# Mutating a nanobody against a Collinsella DUF4065 protein

The target, a DUF4065 domain-containing protein from Collinsella: MNALSVANYIVNNWSDTIEITNLKLNKLVYYSYVESLRKLGRPLFDDAIEAWQYGPVEPAVYQAFSSYGRNRIQVTNGPEKLDAASKQIVHSVMEKLGNLSAFDLVTLSHKPGGAWASVYSPEKDNTITPKAILASADGIDDGKLVTIGQAVQSTIASMPNALRLLENS

The starting nanobody: EVQLLESGGGEVQPGGSLRLSCAASGFTFSSYLMSWYRQAPGKQREWVSHITGDGTTGYAESVKGRFTISRDNAKNTLYLQMSSLRAEDTAVYYCARIDKNIIRGITVWGQGTLVTVKP

Predicted complex (target, then binder):
């Protein structure tokens, strides 16, 4: 029922097969929240999501895994109790977005017309509200664009390190 | 240099209360997300609570309603008021400075203060 339970569920069910970092985990939690709003008509959890420099972040999730830094998160013994509908939402998100890189998910979350873009300020940690999400273009059905991005990324995997440097600047 | 110094730990009976403090120095305290973590013997360190520079708080489900985080930016001090303590709250409690730059940020840790809730 809280954001950390969703995060723990994702880690414990996918960390063995997918590299999940704190950055990527927060994006997957965000898109699970978005999908719940769109498909179930309800928030996945009551915890607030904020707009940070590198996209949407749930601060409790970020901090629960902050000891990993940028490293791959291992399985956790934290609470992961989700109801059946919430599990289905998370599985749908992981099917469509789970194999994207953290950079791809940041890029997706920054898209024009998205909720993050509508509220982000470098001076404030503005909340990304359900209203802002529902008025936005955000959704995992934008996964057609993300799926195209996966195909493009697979094709450009040999691109020079200059592209990676731009990702870090 | 950045320093975080916890105090206020000790022994307490179940249902009792303690107040932890964390004195911060070497950085602009009011600019940082500050947190409490805890680590019980044989377990991983776990997040307990956070407070942003502007005072927005968050709590782990296991402590919600029993613990209250606060900060005094004028005194560069972070607090954790713990009440209705249970045996499962026995742990070393750590103050942490969190860097919101997820890519480049480094968490700074205090040395910890032991809280023991007698069985």
């Amino acid at each position: 029922m809280n954001a950390l339970s969703v995060a723990n569920y994702i880690v414990n069910n996918w960390s063995d097969t997918i590299e999940i970092t704190n950055l990527k985990l927060n994006k997957l939690v965000y898109y699970s929240y978005v999908e719940s709003l769109r498909k179930l008509g309800r928030p996945l959890f009551d915890d607030a999501i904020e707009a940070w420099q590198y996209g949407p972040v749930e601060p409790a999730v970020y901090q629960a895994f902050s000891s990993y830094g940028r490293n791959r998160i291992q399985v956790t013994n934290g609470p992961e109790k989700l109801d059946a509908a919430s599990k289905q939402i998370v599985h749908s998100v992981m099917e469509k977005l789970g194999n994207l890189s953290a950079f791809d998910l940041v890029t997706l979350s920054h898209k024009p017309g998205g909720a993050w873009a509508s509220v982000y300020s470098p001076e404030k940690d503005n909340t990304i509200t359900p209203k802002a999400i529902l008025a936005s273009a955000d959704g995992i059905d934008d996964g057609k664009l993300v799926t195209i991005g996966q195909a493009v990324q697979s094709t450009i995997a040999s691109m020079p390190n200059a592209l990676r440097l731009l990702e870090n600047s | 240099e950045v320093q975080l110094l916890e105090s206020g730990g000790g022994e307490v009976q179940p249902g009792g209360s303690l107040r932890l403090s964390c004195a911060a120095s070497g950085f602009t305290f009011s600019s940082y997300l500050m947190s409490w973590y805890r680590q019980a013997p044989g377990k991983q360190r776990e997040w307990v609570s956070h407070i942003t520079g502007d005072g927005t708080t968050g709590y782990a489900e296991s402590v919600k309603g029993r613990f209250t985080i606060s900060r005094d930016n004028a005194k560069n001090t972070l607090y954790l008021q713990m009440s209705s303590l249970r045996a499962e709250d026995t742990a070393v409690y750590y103050c942490a400075r969190i860097d919101k730059n997820i890519i480049r940020g480094i968490t700074v840790w205090g040395q910890g203060t032991l809280v023991t809730v007698k069985p």

The site combines target helix residues, including Y62 and Q63, with loop residues such as W52 and D125. All structures and binding changes here are computed, not measured.

Each round mutates the reference, the best design so far, and only improvements carry forward. Mutations are always the binder's, and numbering runs sequentially along each chain.

## H to L at position 50, N to L at 101, I to W at 103

Binder H50 contacts target P59 and Q63, N101 grazes target Y54 and Y62, and I103 meets target Y54 and R70. How does replacing all three change binding?

Predicted binding erodes sharply. No reliable pose emerges, and no single mutation can be blamed.

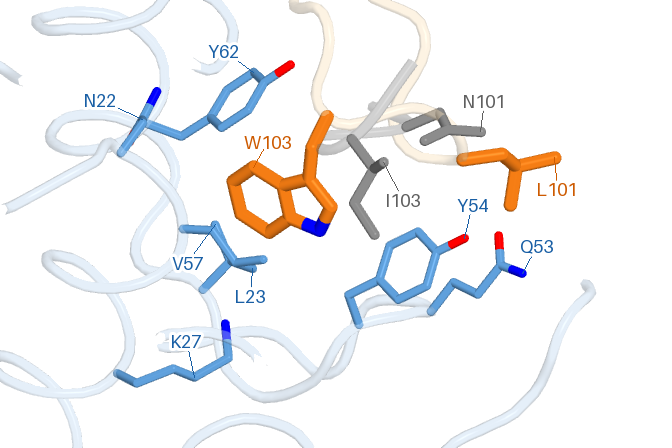
Mutations at 101 and 103 near target Y54 and Y62, with old side chains gray, new ones orange and target residues blue. The close-ups each come from a single predicted structure, whose polar contacts are dashed; the text follows the consensus of the predictions, so the two can differ.

## I to P at position 103

Binder I103 lies against target Y54, and its backbone hydrogen-bonds to target R70. Is proline better, worse or equivalent?

It is predicted to be far better and becomes the reference. Proline rests on R70, and the pose shifts, bringing binder S31 to target K124 and D125. Its ring may favorably constrain CDR3.

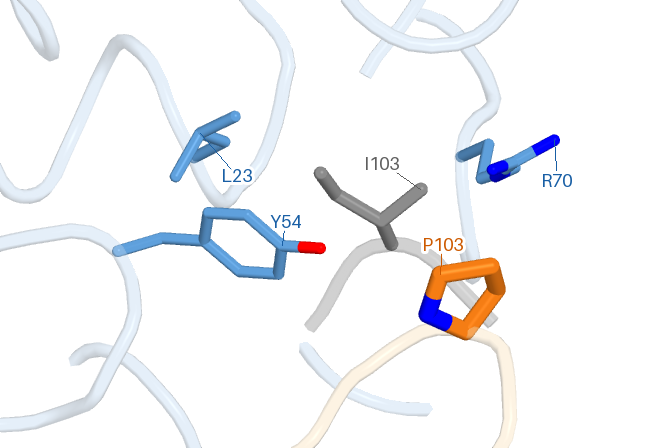
I to P at position 103, near target Y54 and R70.

## T to H at position 52, T to R at 56, P to I at 103

In CDR2, T52 skims target A48 and E50, and T56 touches A48. Binder P103 meets target R70. Would ordering this variant give a better binder?

Yes, by prediction, and it becomes the reference. In a shifted pose, H52 hydrogen-bonds to target E50 and D125, R56 forms a salt bridge with E50, and I103 meets target Y54 and L166. Pairing with the acidic residues probably helps, though no mutation is isolated.

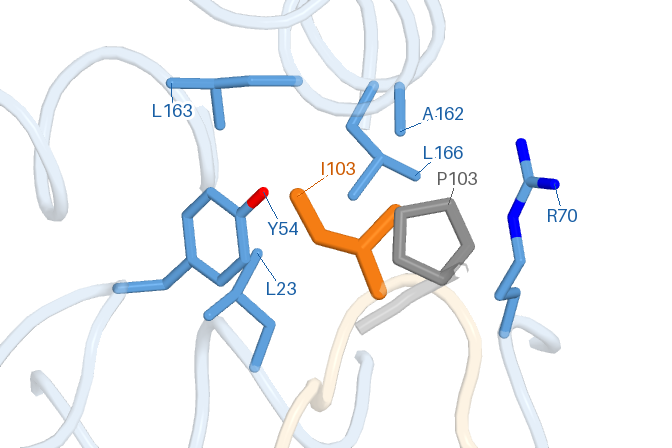
P to I at position 103, near target Y54 and L166.

## I to G at position 103

Binder I103 now leans on target Y54 and L166. Would glycine cost it grip?

Yes, the modelled grip loosens greatly. Glycine makes no lasting contact and, unlike isoleucine or proline, may leave the loop too flexible.

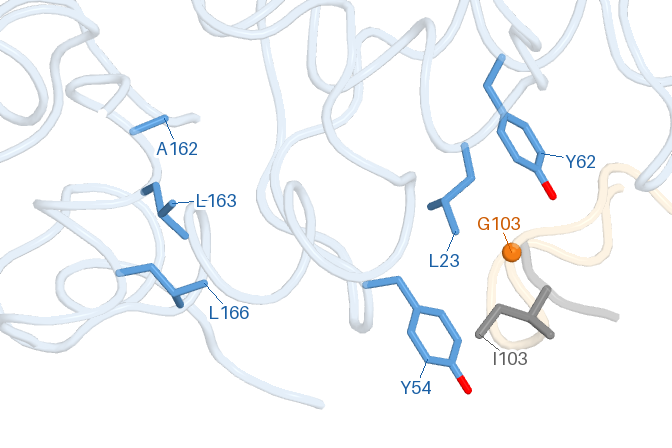
I to G at position 103, near target Y54 and L166.

## H to R at position 52

Binder H52 hydrogen-bonds to target E50 and D125. What does arginine do to binding?

It greatly erodes predicted binding. Arginine forms a salt bridge with E50, but binder R56 loses its own, suggesting that the two compete.

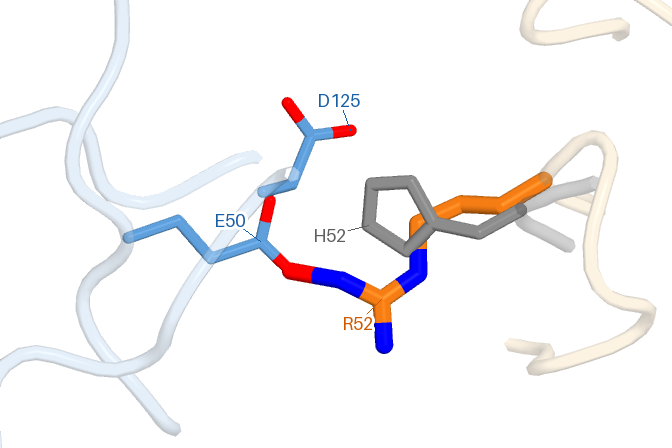
H to R at position 52, near target E50 and D125.

## H to E at position 50

Binder H50 sits against target P59 and hydrogen-bonds to target Q63. How does glutamate compare?

It is predicted to be far worse, with no dependable pose. A negative charge may be costly to bury here.

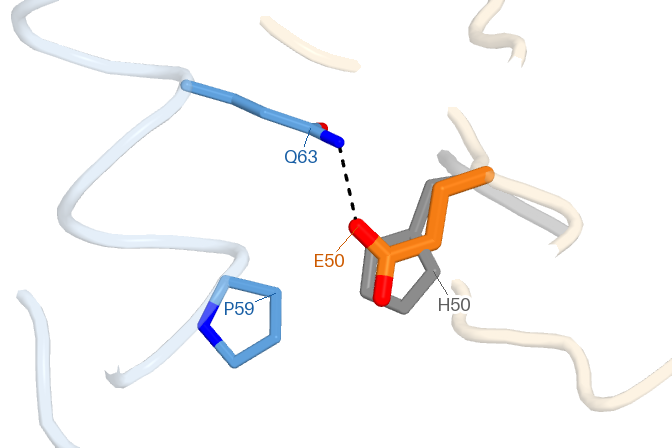
H to E at position 50, near target P59 and Q63.

## I to R at position 98

In CDR3, I98 nestles against target Y62 and Q63. Would arginine make a better binder?

No, a much worse one is expected. The pose is uncertain, but a long, charged side chain plausibly disrupts this packing.

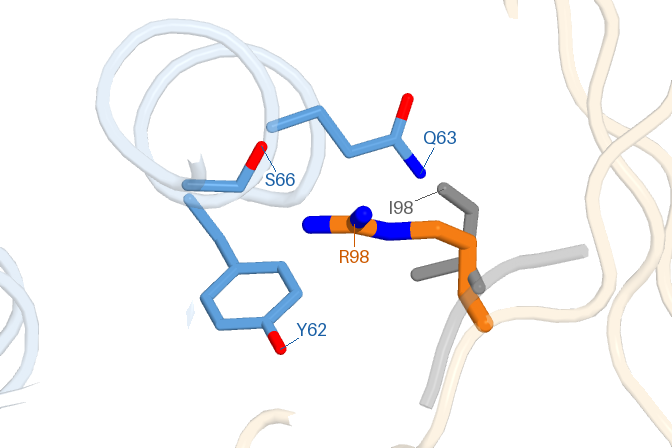
I to R at position 98, near target Y62 and Q63.

## D to L at position 99

Binder D99 hydrogen-bonds to target Y62 through its backbone. Would leucine loosen the hold?

Yes, the computed hold is far weaker. That bond survives, so aspartate may matter for loop shape instead.

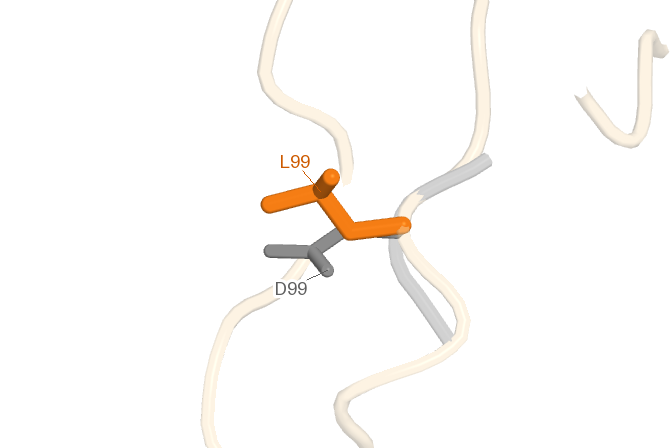
D to L at position 99, with no target residue close enough to draw.

## T to H at position 107

In CDR3, T107 only brushes target S66. How does histidine affect binding?

It boosts predicted binding and joins the reference. Histidine reaches target Y62 and hydrogen-bonds to S66, apparently outweighing the loss of binder Y37's bond to that serine.

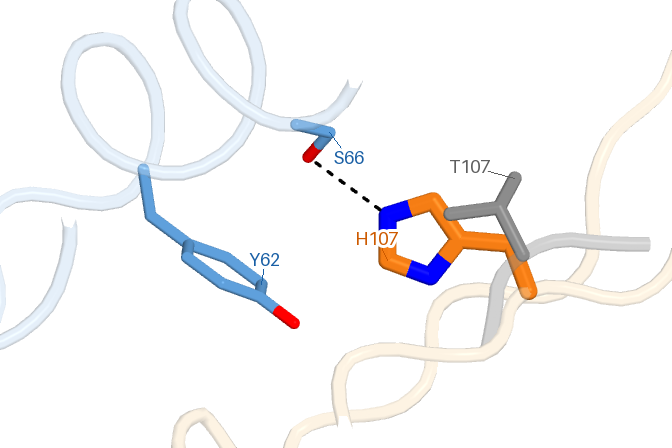
T to H at position 107, near target Y62 and S66.

## K to R at position 100

Binder K100 lies along target W52 and forms a salt bridge with target D125. Is arginine better, worse or equivalent?

It is about equivalent in prediction, so lysine stays. Both contacts persist, as suits another long, positive side chain.

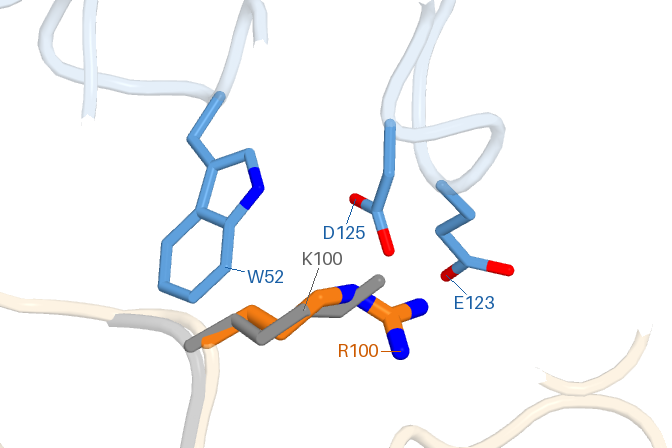
K to R at position 100, near target W52 and D125.

## H to T at position 50

Binder H50 spans target P59 and Q63. Would threonine be an improvement?

No, predicted binding is far worse. Threonine keeps a hydrogen bond to Q63 but loses P59, suggesting that side-chain size matters too.

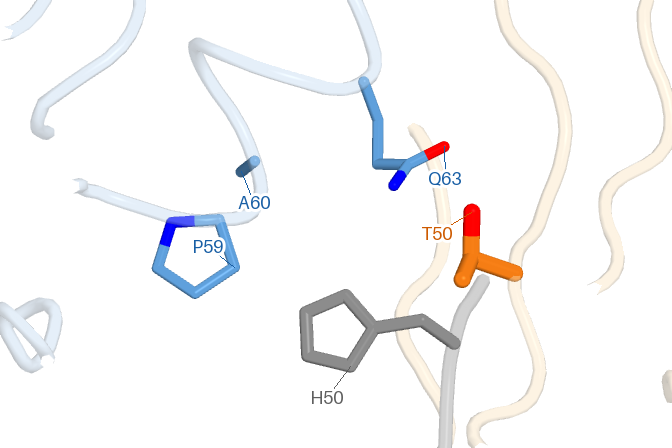
H to T at position 50, near target P59 and Q63.

## D to V at position 99

Binder D99 holds target Y62 by a backbone hydrogen bond. Would valine weaken the grip?

Yes, the modelled grip slackens greatly. Valine scarcely reaches Y62 and the bond disappears. As with leucine, a hydrophobic replacement may disturb the loop.

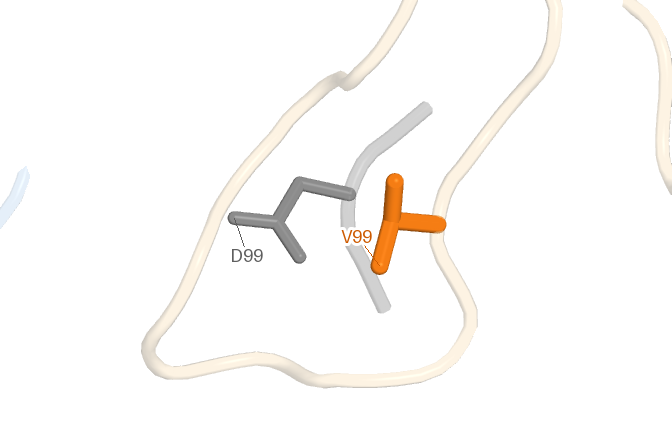
D to V at position 99, with no target residue within drawing range.

## I to H at position 98, K to A at 100, N to M at 101

Binder I98 contacts target Y62 and Q63, K100 meets target W52 and D125, and N101 skims target Y54 and Y62. What happens to binding when all three change?

Predicted binding falls steeply, with no trustworthy pose. Lost packing at 98 may contribute, but the effects cannot be separated.

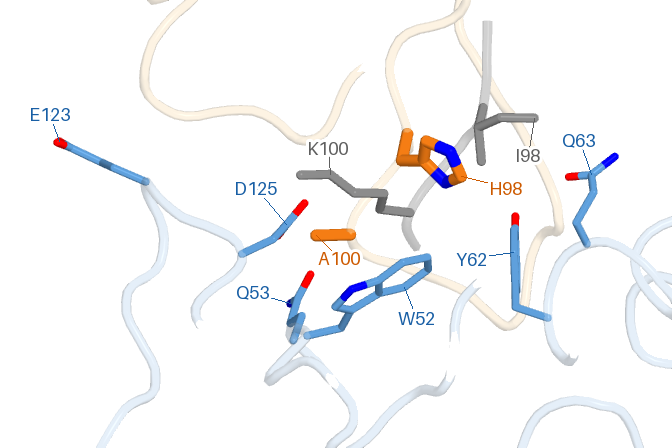
Mutations at 98 and 100, near target W52, Y62 and D125.

## N to P at position 101

Binder N101 hardly contacts target Y54 and Y62. How does proline rate?

It is predicted to be far worse. Proline still grazes Y62, but binder H52 and K100 each lose a contact with target D125, perhaps because the backbone is distorted.

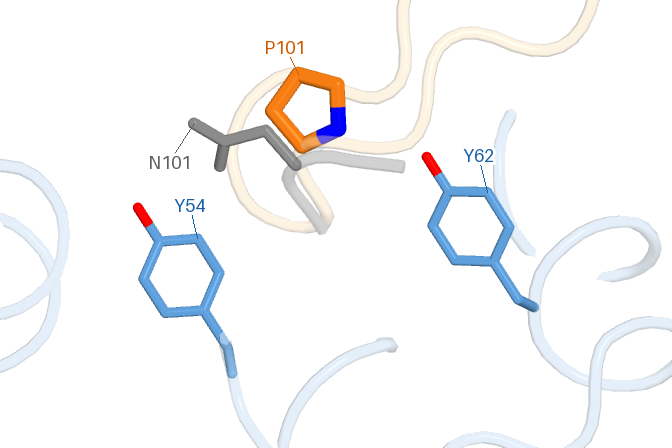
N to P at position 101, near target Y54 and Y62.

## K to T at position 100

Binder K100 touches target W52 and pairs with target D125. Would choosing threonine give a better binder?

No, a roughly equivalent one is predicted, and lysine stays. Threonine keeps only W52, so the salt bridge appears dispensable.

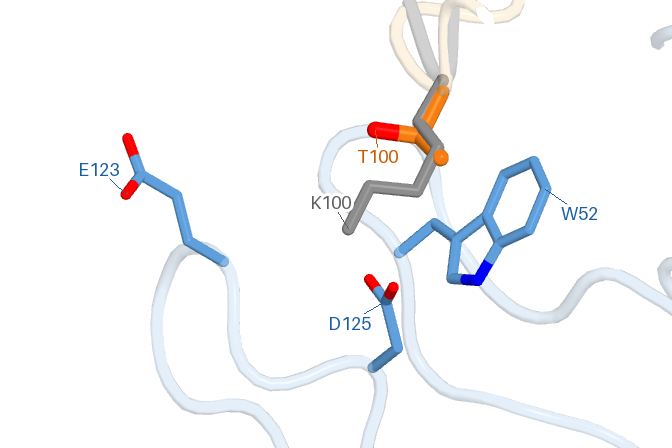
K to T at position 100, near target W52 and D125.

## K to Y at position 100, I to W at 102, I to D at 103

Binder K100 meets target W52 and D125; I102 contacts target L23, N26, Y54 and Y62; and I103 touches target Y54 and F103. Would this variant lose grip?

Yes, its predicted grip loosens severely. The aromatics reach more target residues and aspartate keeps Y54, but binder Y37 and W47 lose hydrogen bonds to target Q63. Either bulk or charge could be responsible.

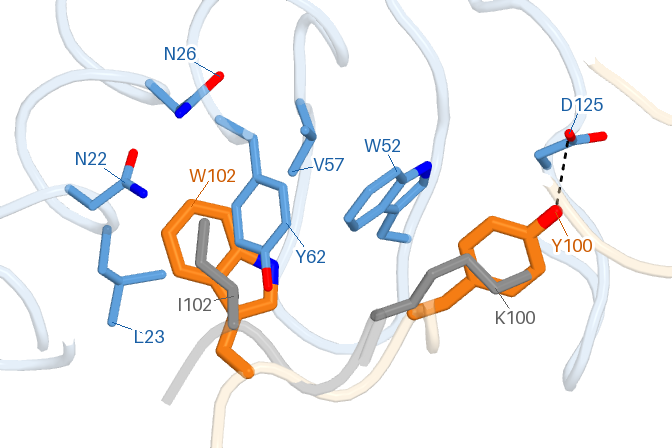
Mutations at 100 and 102, near target L23, W52 and D125.

## R to K at position 56, N to F at 101, I to W at 103

Binder R56 bonds to target E50 and the backbone of target K124 and D125. Binder N101 brushes target Y54 and Y62, while I103 meets target Y54 and F103. How does binding respond?

Computed binding erodes badly. Both aromatics touch Y54, but lysine lacks the E50 salt bridge and binder I102 loses Y54. Either loss might contribute.

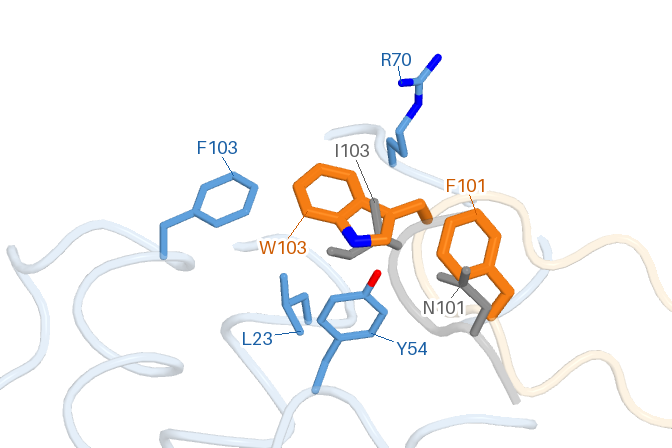
Mutations at 101 and 103, near target Y54 and R70.

## K to V at position 100

Binder K100 engages target W52 and D125. Is valine better, worse or equivalent?

It is predicted to be far worse. Valine keeps only W52, just as threonine does, so local contacts do not explain the difference. Rearranged bonds around target Q63 may matter.

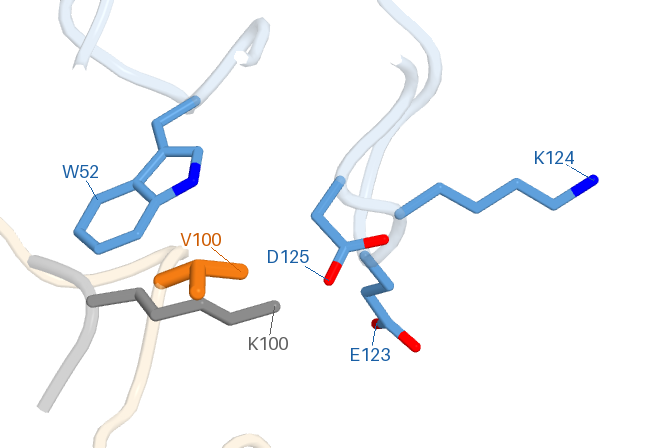
K to V at position 100, near target W52 and D125.

## The design and its interface

The best design carries T to H at position 52, T to R at 56 and T to H at 107, and is predicted to bind far better than the start, with a confidently modelled interface.

Its sequence: EVQLLESGGGEVQPGGSLRLSCAASGFTFSSYLMSWYRQAPGKQREWVSHIHGDGRTGYAESVKGRFTISRDNAKNTLYLQMSSLRAEDTAVYYCARIDKNIIRGIHVWGQGTLVTVKP

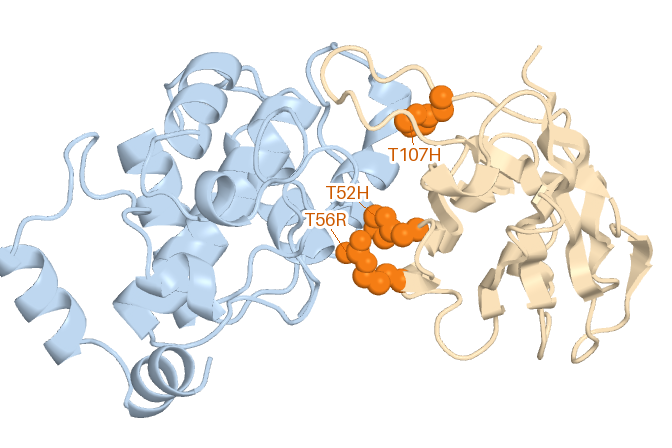
The whole complex, with target pale blue, binder pale orange and side chains that differ from the start as orange spheres.

The predictions favor surrounding target Q63 with hydrogen-bonding partners: binder S35, Y37, W47 and H50. They also favor histidine at binder position 52 and arginine at 56, facing acidic target E50 and D125.

In CDR3, they favor hydrophobic I98 and I102 against target Y62, and H107 reaching target Y62 and S66. Binder position 103 suits a compact nonpolar side chain, proline or isoleucine, while 100 accepts lysine, arginine or threonine.

They argue against replacing binder H50, placing arginine at 52 or 98, valine at 100 or glycine at 103, and introducing hydrophobic residues at 99 or proline at 101, even though those last two side chains make little target contact.